# Interface edits in a minibinder against a fungal oxidoreductase domain

The starting design was a 77-residue minibinder modelled against an NADP-dependent oxidoreductase domain-containing protein from Agaricomycetes incertae sedis.

Target: MPSRVPLLFGTATIGGAGHTAVRVSDTSSAQRLLDSYLNLGYKELDAARIYGDGTTEEALGKVSLRGGTVDTKILPMQPGDHSPAKLRATLDVSLKALHPHKIRILYLHAPDRSVPYIDTVRAINEFHKEGKFEEFGLSNYPAWDVVDIIHLCKENGFVQPTVYQG

Starting design: GEPDLRYEYVPTEELPDGFKDRVTVDFALDEDDPNRLVPVPRVEVSSSSGERVVVSLDENGNLVVRIGDDEDVLPLN

Folding the sequences together gives this model.
């Protein structure tokens, strides 16, 4: 019988030596670890801009995923980081770091309440129209904020979040 | 002594319909067996149903995910 629940590889253990949570730092070891996961038929990698102090996404760009997919997340490190200009800048860093791999799911990693949600989700929709990611996700948002964001996206014809991590 | 991983999550609220269930586990290499995935005790569960979620390892080293009464066995070797 097929599995009902996808198992994702949390990639925070892969990155630059000495960085937060990193246990695997050389490319060949990272490739062997990922190959063990991929050989079992799994294919979904879970990353974030901040994993490994920024080094995780760079490390993933150096390995072959053999048709596997990468999700990533943008955490507001300080108020304002979910503004359209800041989101675009951070997303472009992730795209460059992950190259040649594309982003499947882009998460807002946690709320930035200093930026009106409408401004944030409008920017997310622009990135979606530009083809920078496939699916929109939310992480560490309380349920009422998830409902509010879905309503804003519906009212404006924006891409809606369909994945939650948290 | 085995197994060592057990993670239990009870959502406080349901999410809207249409959200996917999924489990994310961090892994490292086994120093003695390079083909074995070793789960690091960081488990994230995305579940929309409000049911209890249990993630554990079975005696064969497989990941076992139970959401309410439904159980999946996910191989790690």

The binder's second strand paired with a target strand, with backbone hydrogen bonds joining binder Val23 and Val25 to target Pro6, Leu8 and Gly10. On one side, the binder loop containing Leu15, Pro16 and Phe19 covered the target helix bearing Ala143, Val146 and Ile150. On the other, binder Phe27 met target Phe9.

All structures and binding outcomes were computed, not measured. Each design was made from the best so far, called the parent, and its edits were discarded unless stated otherwise.

## 1. L15Y and A28P

Binder Leu15 touched target Ala143 and Tyr164, and Ala28, in the third strand, touched target Arg23. In this variant, predicted binding was weaker than in the parent. Tyr15 exchanged target Ala143 for Val146, and Pro28 kept its contact, but binder Phe27 lost a backbone hydrogen bond to target Thr13. Proline may have distorted the strand.

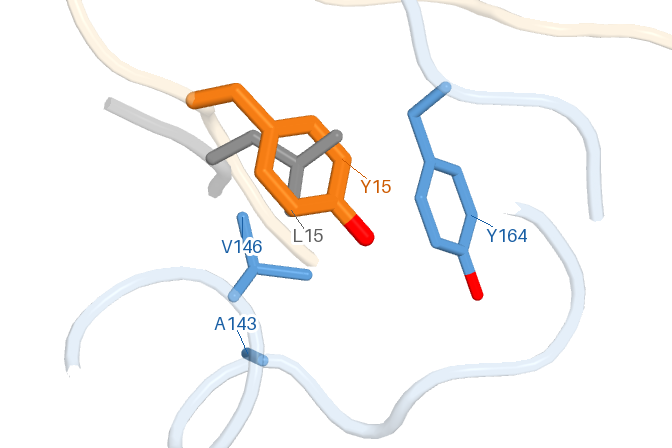
L15Y, with the old side chain gray, the new one orange, and target Ala143, Val146 and Tyr164 blue. These views use one predicted model apiece and draw its polar contacts as dashes; a bond that most other predictions lack is treated as absent in the text.

## 2. V25L and N35H

Binder Val25 rested against target Leu7, while loop residue Asn35 grazed target Ser36. The edits left predicted affinity about level. Leu25 preserved the strand pairing but lost Leu7, and His35 made a backbone hydrogen bond to Ser36. These changes may have offset each other.

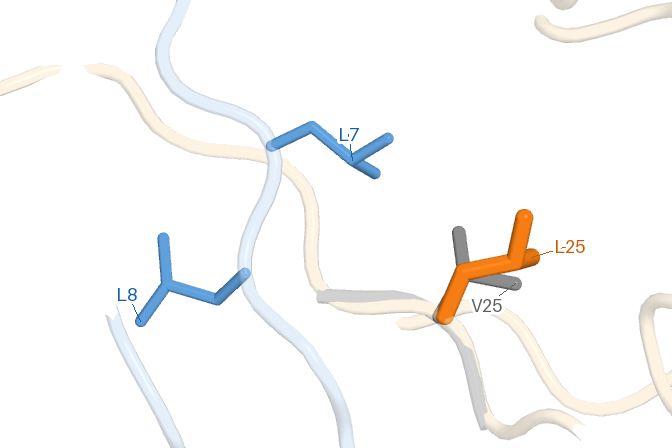
V25L beside target Leu7 and Leu8.

## 3. E13D and E44F

Binder loop residue Glu13 touched target Ala143, and Glu44, in the fifth strand, touched target Gln165. According to the prediction, this variant bound worse than the parent. Neither replacement held a steady contact, and binder Ser46 lost its hydrogen bond to the backbone of target Tyr164. Aspartate may have been too short, or phenylalanine unsuited to a polar neighbour.

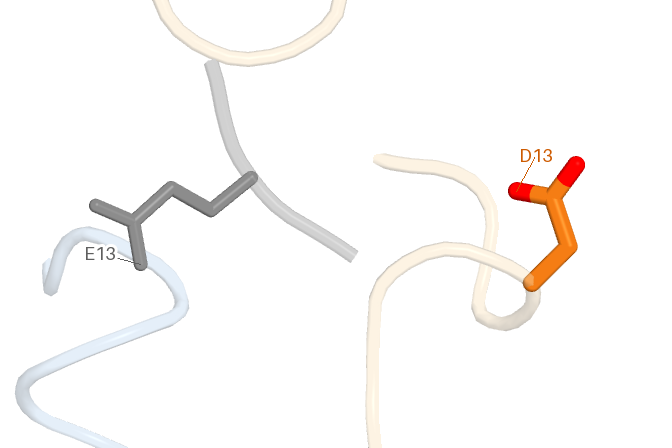
E13D, with the old binder laid onto the new pose.

## 4. T24A and L76F

Binder Thr24, in the pairing strand, contacted target Leu8 and Asp46, while Leu76, near the C-terminus, brushed target Leu7 and Leu40. Modelled binding was weaker than in the parent. Ala24 retained only Asp46, and Phe76 settled against Leu40. Losing a strand-favoring, β-branched residue may have outweighed the added contact.

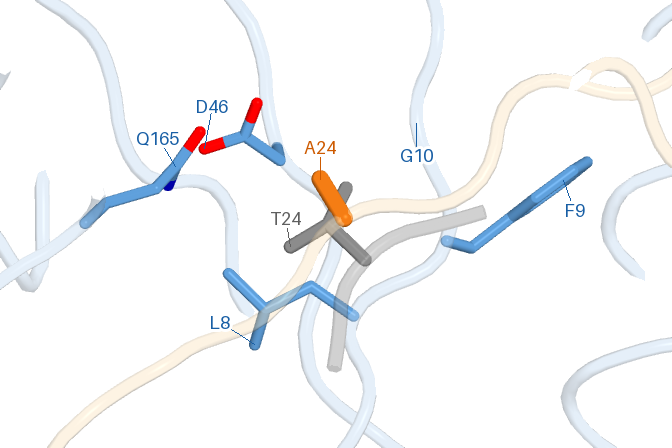
T24A near target Leu8, Asp46 and Gln165.

## 5. D21F and S46Q

Binder loop residue Asp21 grazed target Pro6, and Ser46, in the fifth strand, hydrogen-bonded to the backbone of target Tyr164. The edits brought a loss of predicted affinity. The binder could not be placed reliably, so contacts offered no explanation.

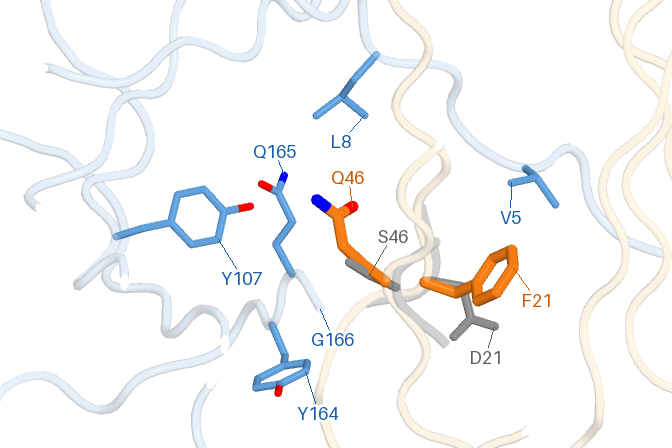
S46Q and D21F with target Val5, Tyr164 and Gln165.

## 6. F19L and V40T

Binder Phe19 lay against target Val146, Ile150 and Pro161 through Tyr164, and loop residue Val40 touched target Arg23. This variant was predicted to bind far better and became the parent. Leu19 touched only target Thr162 and Val163, and Thr40 scarcely reached Arg23. However, binder Lys20 gained a backbone hydrogen bond with Thr162, and binder Phe27 reached target Tyr37. The smaller leucine may have let the loop settle, although neither edit was tested alone.

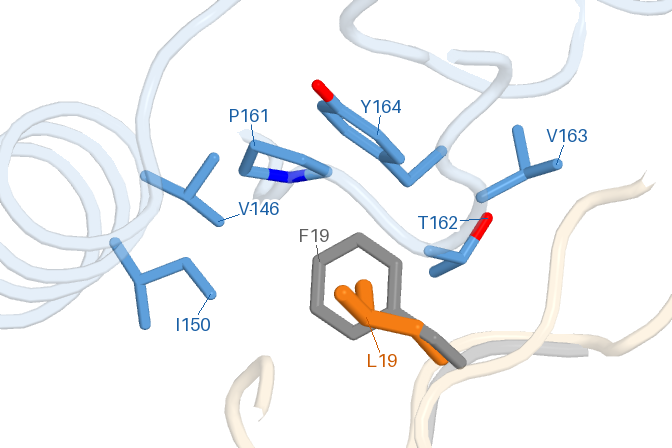
F19L among target Val146, Ile150, Thr162 and Val163.

## 7. P16W and R22A

Binder Pro16 sat on target Val146, Val147 and Ile150. Arg22, in the pairing strand, touched target Leu8 and Val163 and formed a salt bridge with target Glu44. Computed binding was weaker than in the parent. Trp16 traded Val147 for target Pro161 and Thr162, while Ala22 made only glancing contacts. Losing arginine's charge pairing and long side chain plausibly contributed.

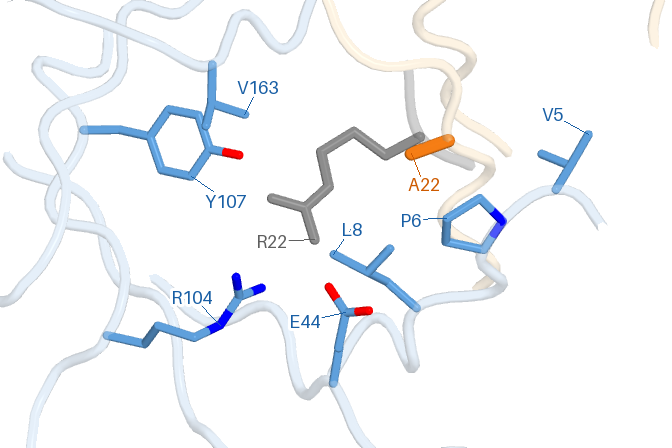
R22A near target Leu8, Glu44, Arg104 and Val163.

## 8. D21M and V23I

Binder Asp21 skimmed target Val5 and Pro6, and Val23 rested on target Val5. Predicted affinity was roughly at parity with the parent. Met21 lay against Pro6, while Ile23 kept valine's contact and strand pairing, probably because it too is hydrophobic and β-branched.

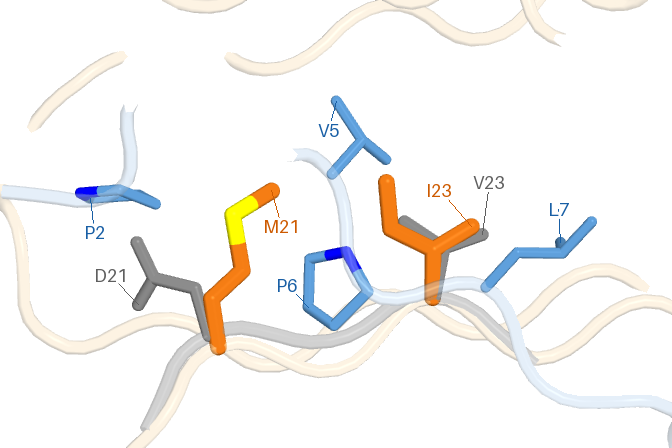
V23I and D21M beside target Val5, Pro6 and Leu7.

## 9. D21Y and V23A

The same binder positions, beside target Val5 and Pro6, received tyrosine and alanine. According to the prediction, this variant bound far worse. Tyr21 only brushed Pro6, and Ala23 kept its backbone hydrogen bonds but lost Val5. Binder Pro75 also lost its hydrogen bond to target Tyr42. The strand pairing may need hydrophobic support, though tyrosine could share responsibility.

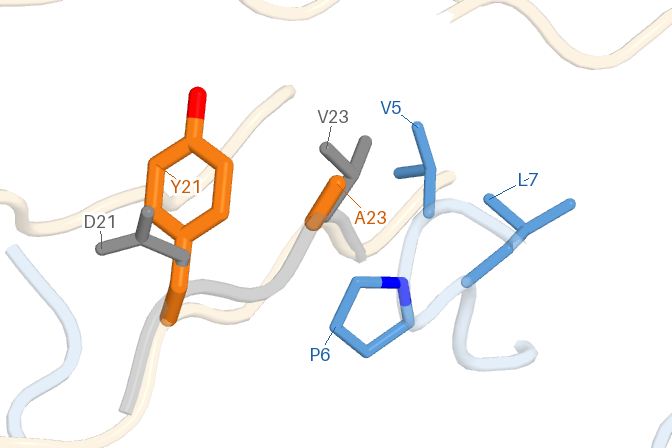
V23A and D21Y beside target Val5, Pro6 and Leu7.

## 10. P41D and V45A

Neither binder Pro41, in a loop, nor Val45, in the fifth strand, touched the target consistently. Predicted binding was stronger, and this design became the parent. Asp41 made no steady contact, and Ala45 only grazed target Gly166. Binder Thr24 gained a hydrogen bond to target Gln165, and binder Asp70 a salt bridge with target Arg4, suggesting an indirect adjustment of fit.

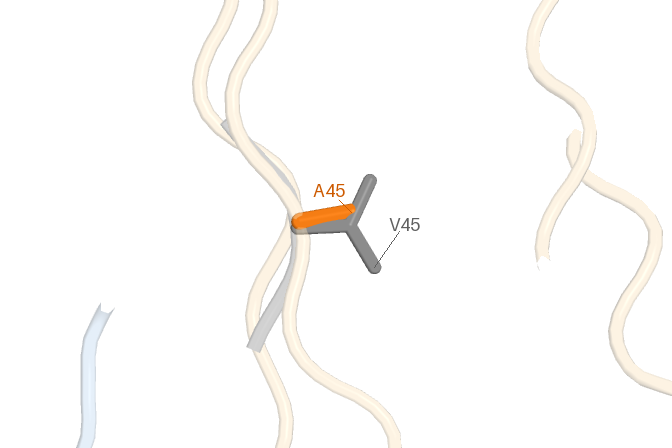
V45A in the binder.

## 11. L5F and T40Q

Binder loop residue Leu5 had no stable target contact, while Thr40 now leaned on target Arg23. The edits gave a gain in predicted affinity and were carried forward. Neither new residue engaged the target steadily. Binder Phe27 gained target Leu7 but lost its hydrogen bond to target Thr13, leaving the improvement largely unexplained.

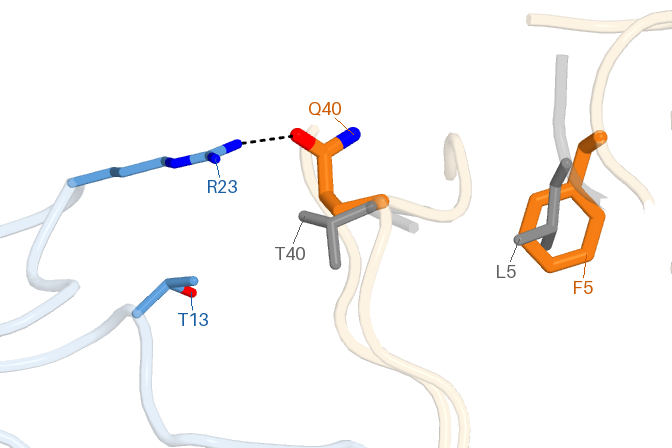
T40Q and L5F with target Thr13 and Arg23.

## 12. D21S and F27W

Binder Asp21 now touched target Val5, and Phe27, in the third strand, nestled among target Leu7, Phe9 and Tyr37. This variant was predicted to bind far worse than the parent. Its placement was too uncertain to assign contacts. Tryptophan may have overfilled the hydrophobic site, but an effect of serine could not be excluded.

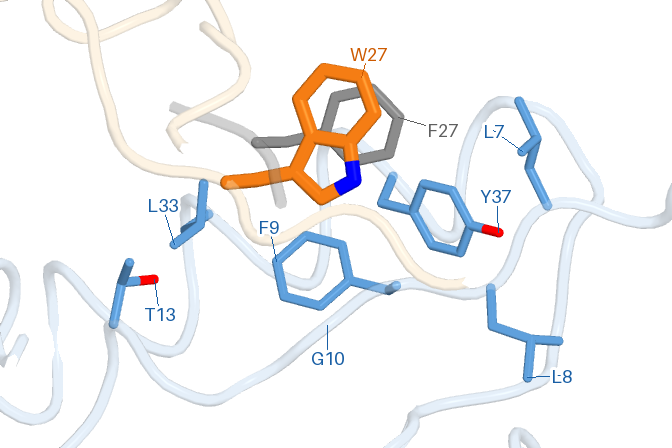
F27W among target Leu7, Phe9, Leu33 and Tyr37.

## 13. L15I and D26I

Binder Leu15 contacted target Ala143, Val146 and Tyr164, and loop residue Asp26 touched target Gly10. Modelled binding was weaker than in the parent. Both replacements kept those contacts, and Ile26 added target Thr13. Binder Glu13, however, lost contact with Ala143, and binder Lys20 approached the similarly charged target Arg104, hinting at an unfavorable loop shift.

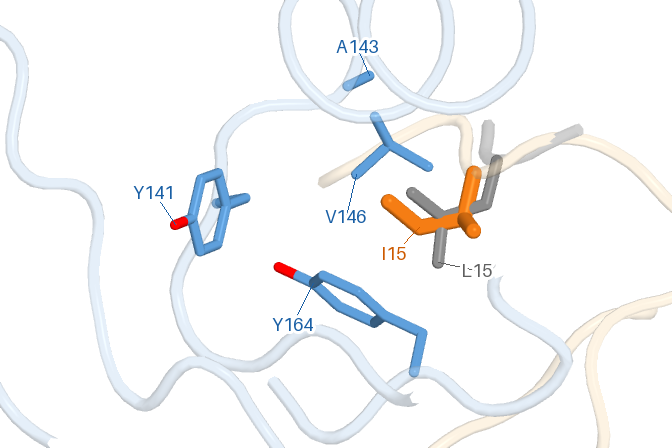
L15I near target Ala143, Val146 and Tyr164.

## 14. P16I and L74V

Binder Pro16 lay on target Val146, Val147 and Ile150, and Leu74, in the last strand, touched target Leu7. The edits brought a large loss of predicted affinity. Val74 kept Leu7 and added target Ser3 and Tyr42, but Ile16 merely brushed Val146, and binder Glu13 and Leu15 lost helix contacts. Proline probably helped shape the loop against the helix.

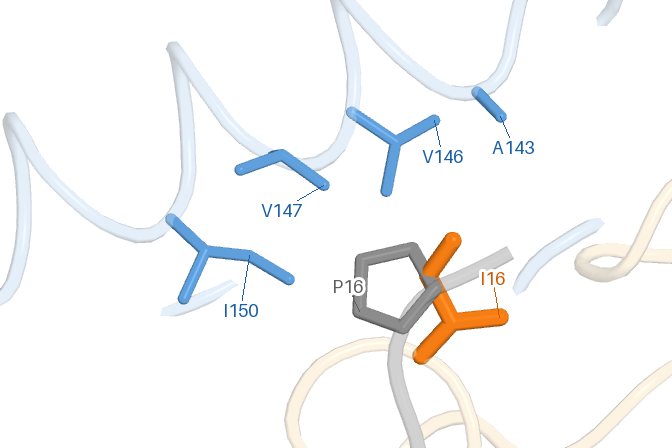
P16I near target Ala143, Val146, Val147 and Ile150.

## 15. T24V and S56F

Binder Thr24 touched target Leu8 and Asp46 and hydrogen-bonded to target Gln165, whereas Ser56, in the sixth strand, had no lasting contact. According to the prediction, this variant bound about as well as the parent. Val24 kept only Asp46, and Phe56 stayed unengaged. Taken with design 4, this suggested that branching mattered more at position 24 than the hydroxyl.

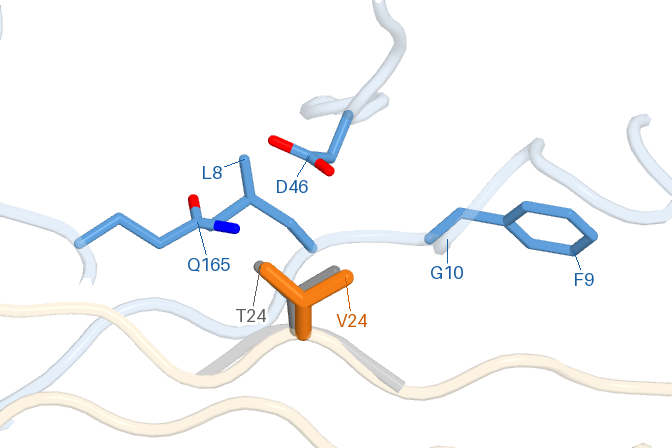
T24V near target Leu8, Asp46 and Gln165.

## The resulting binder and the target's preferences

Design 11 was the best overall: GEPDFRYEYVPTEELPDGLKDRVTVDFALDEDDPNRLVPQDRVEASSSSGERVVVSLDENGNLVVRIGDDEDVLPLN

It carried L5F, F19L, V40Q, P41D and V45A. Its interface was modelled confidently, and its predicted binding was far better than the starting design's.

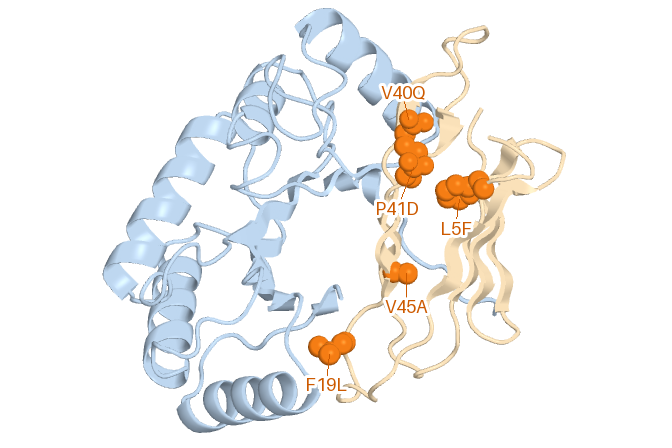
The final complex, with the target pale blue, the binder pale orange and side chains changed from the start as orange spheres.

Because edits came in pairs, individual preferences remained inferences. The predictions favored a binder strand paired along target Pro6 to Gly10, with Arg22 reaching target Glu44, valine or isoleucine at binder position 23, and threonine or valine at 24. On its flanks, they favored binder Phe27 against target Leu7, Phe9 and Tyr37, and binder Glu13, Leu15 and Pro16 against the helix bearing target Val146. Leucine at binder position 19 accompanied extra backbone pairing with target Thr162.

The predictions disfavored designs that trimmed binder positions 22 to 24 to alanine, replaced Leu15 or Pro16, enlarged Phe27 or put proline in the third strand.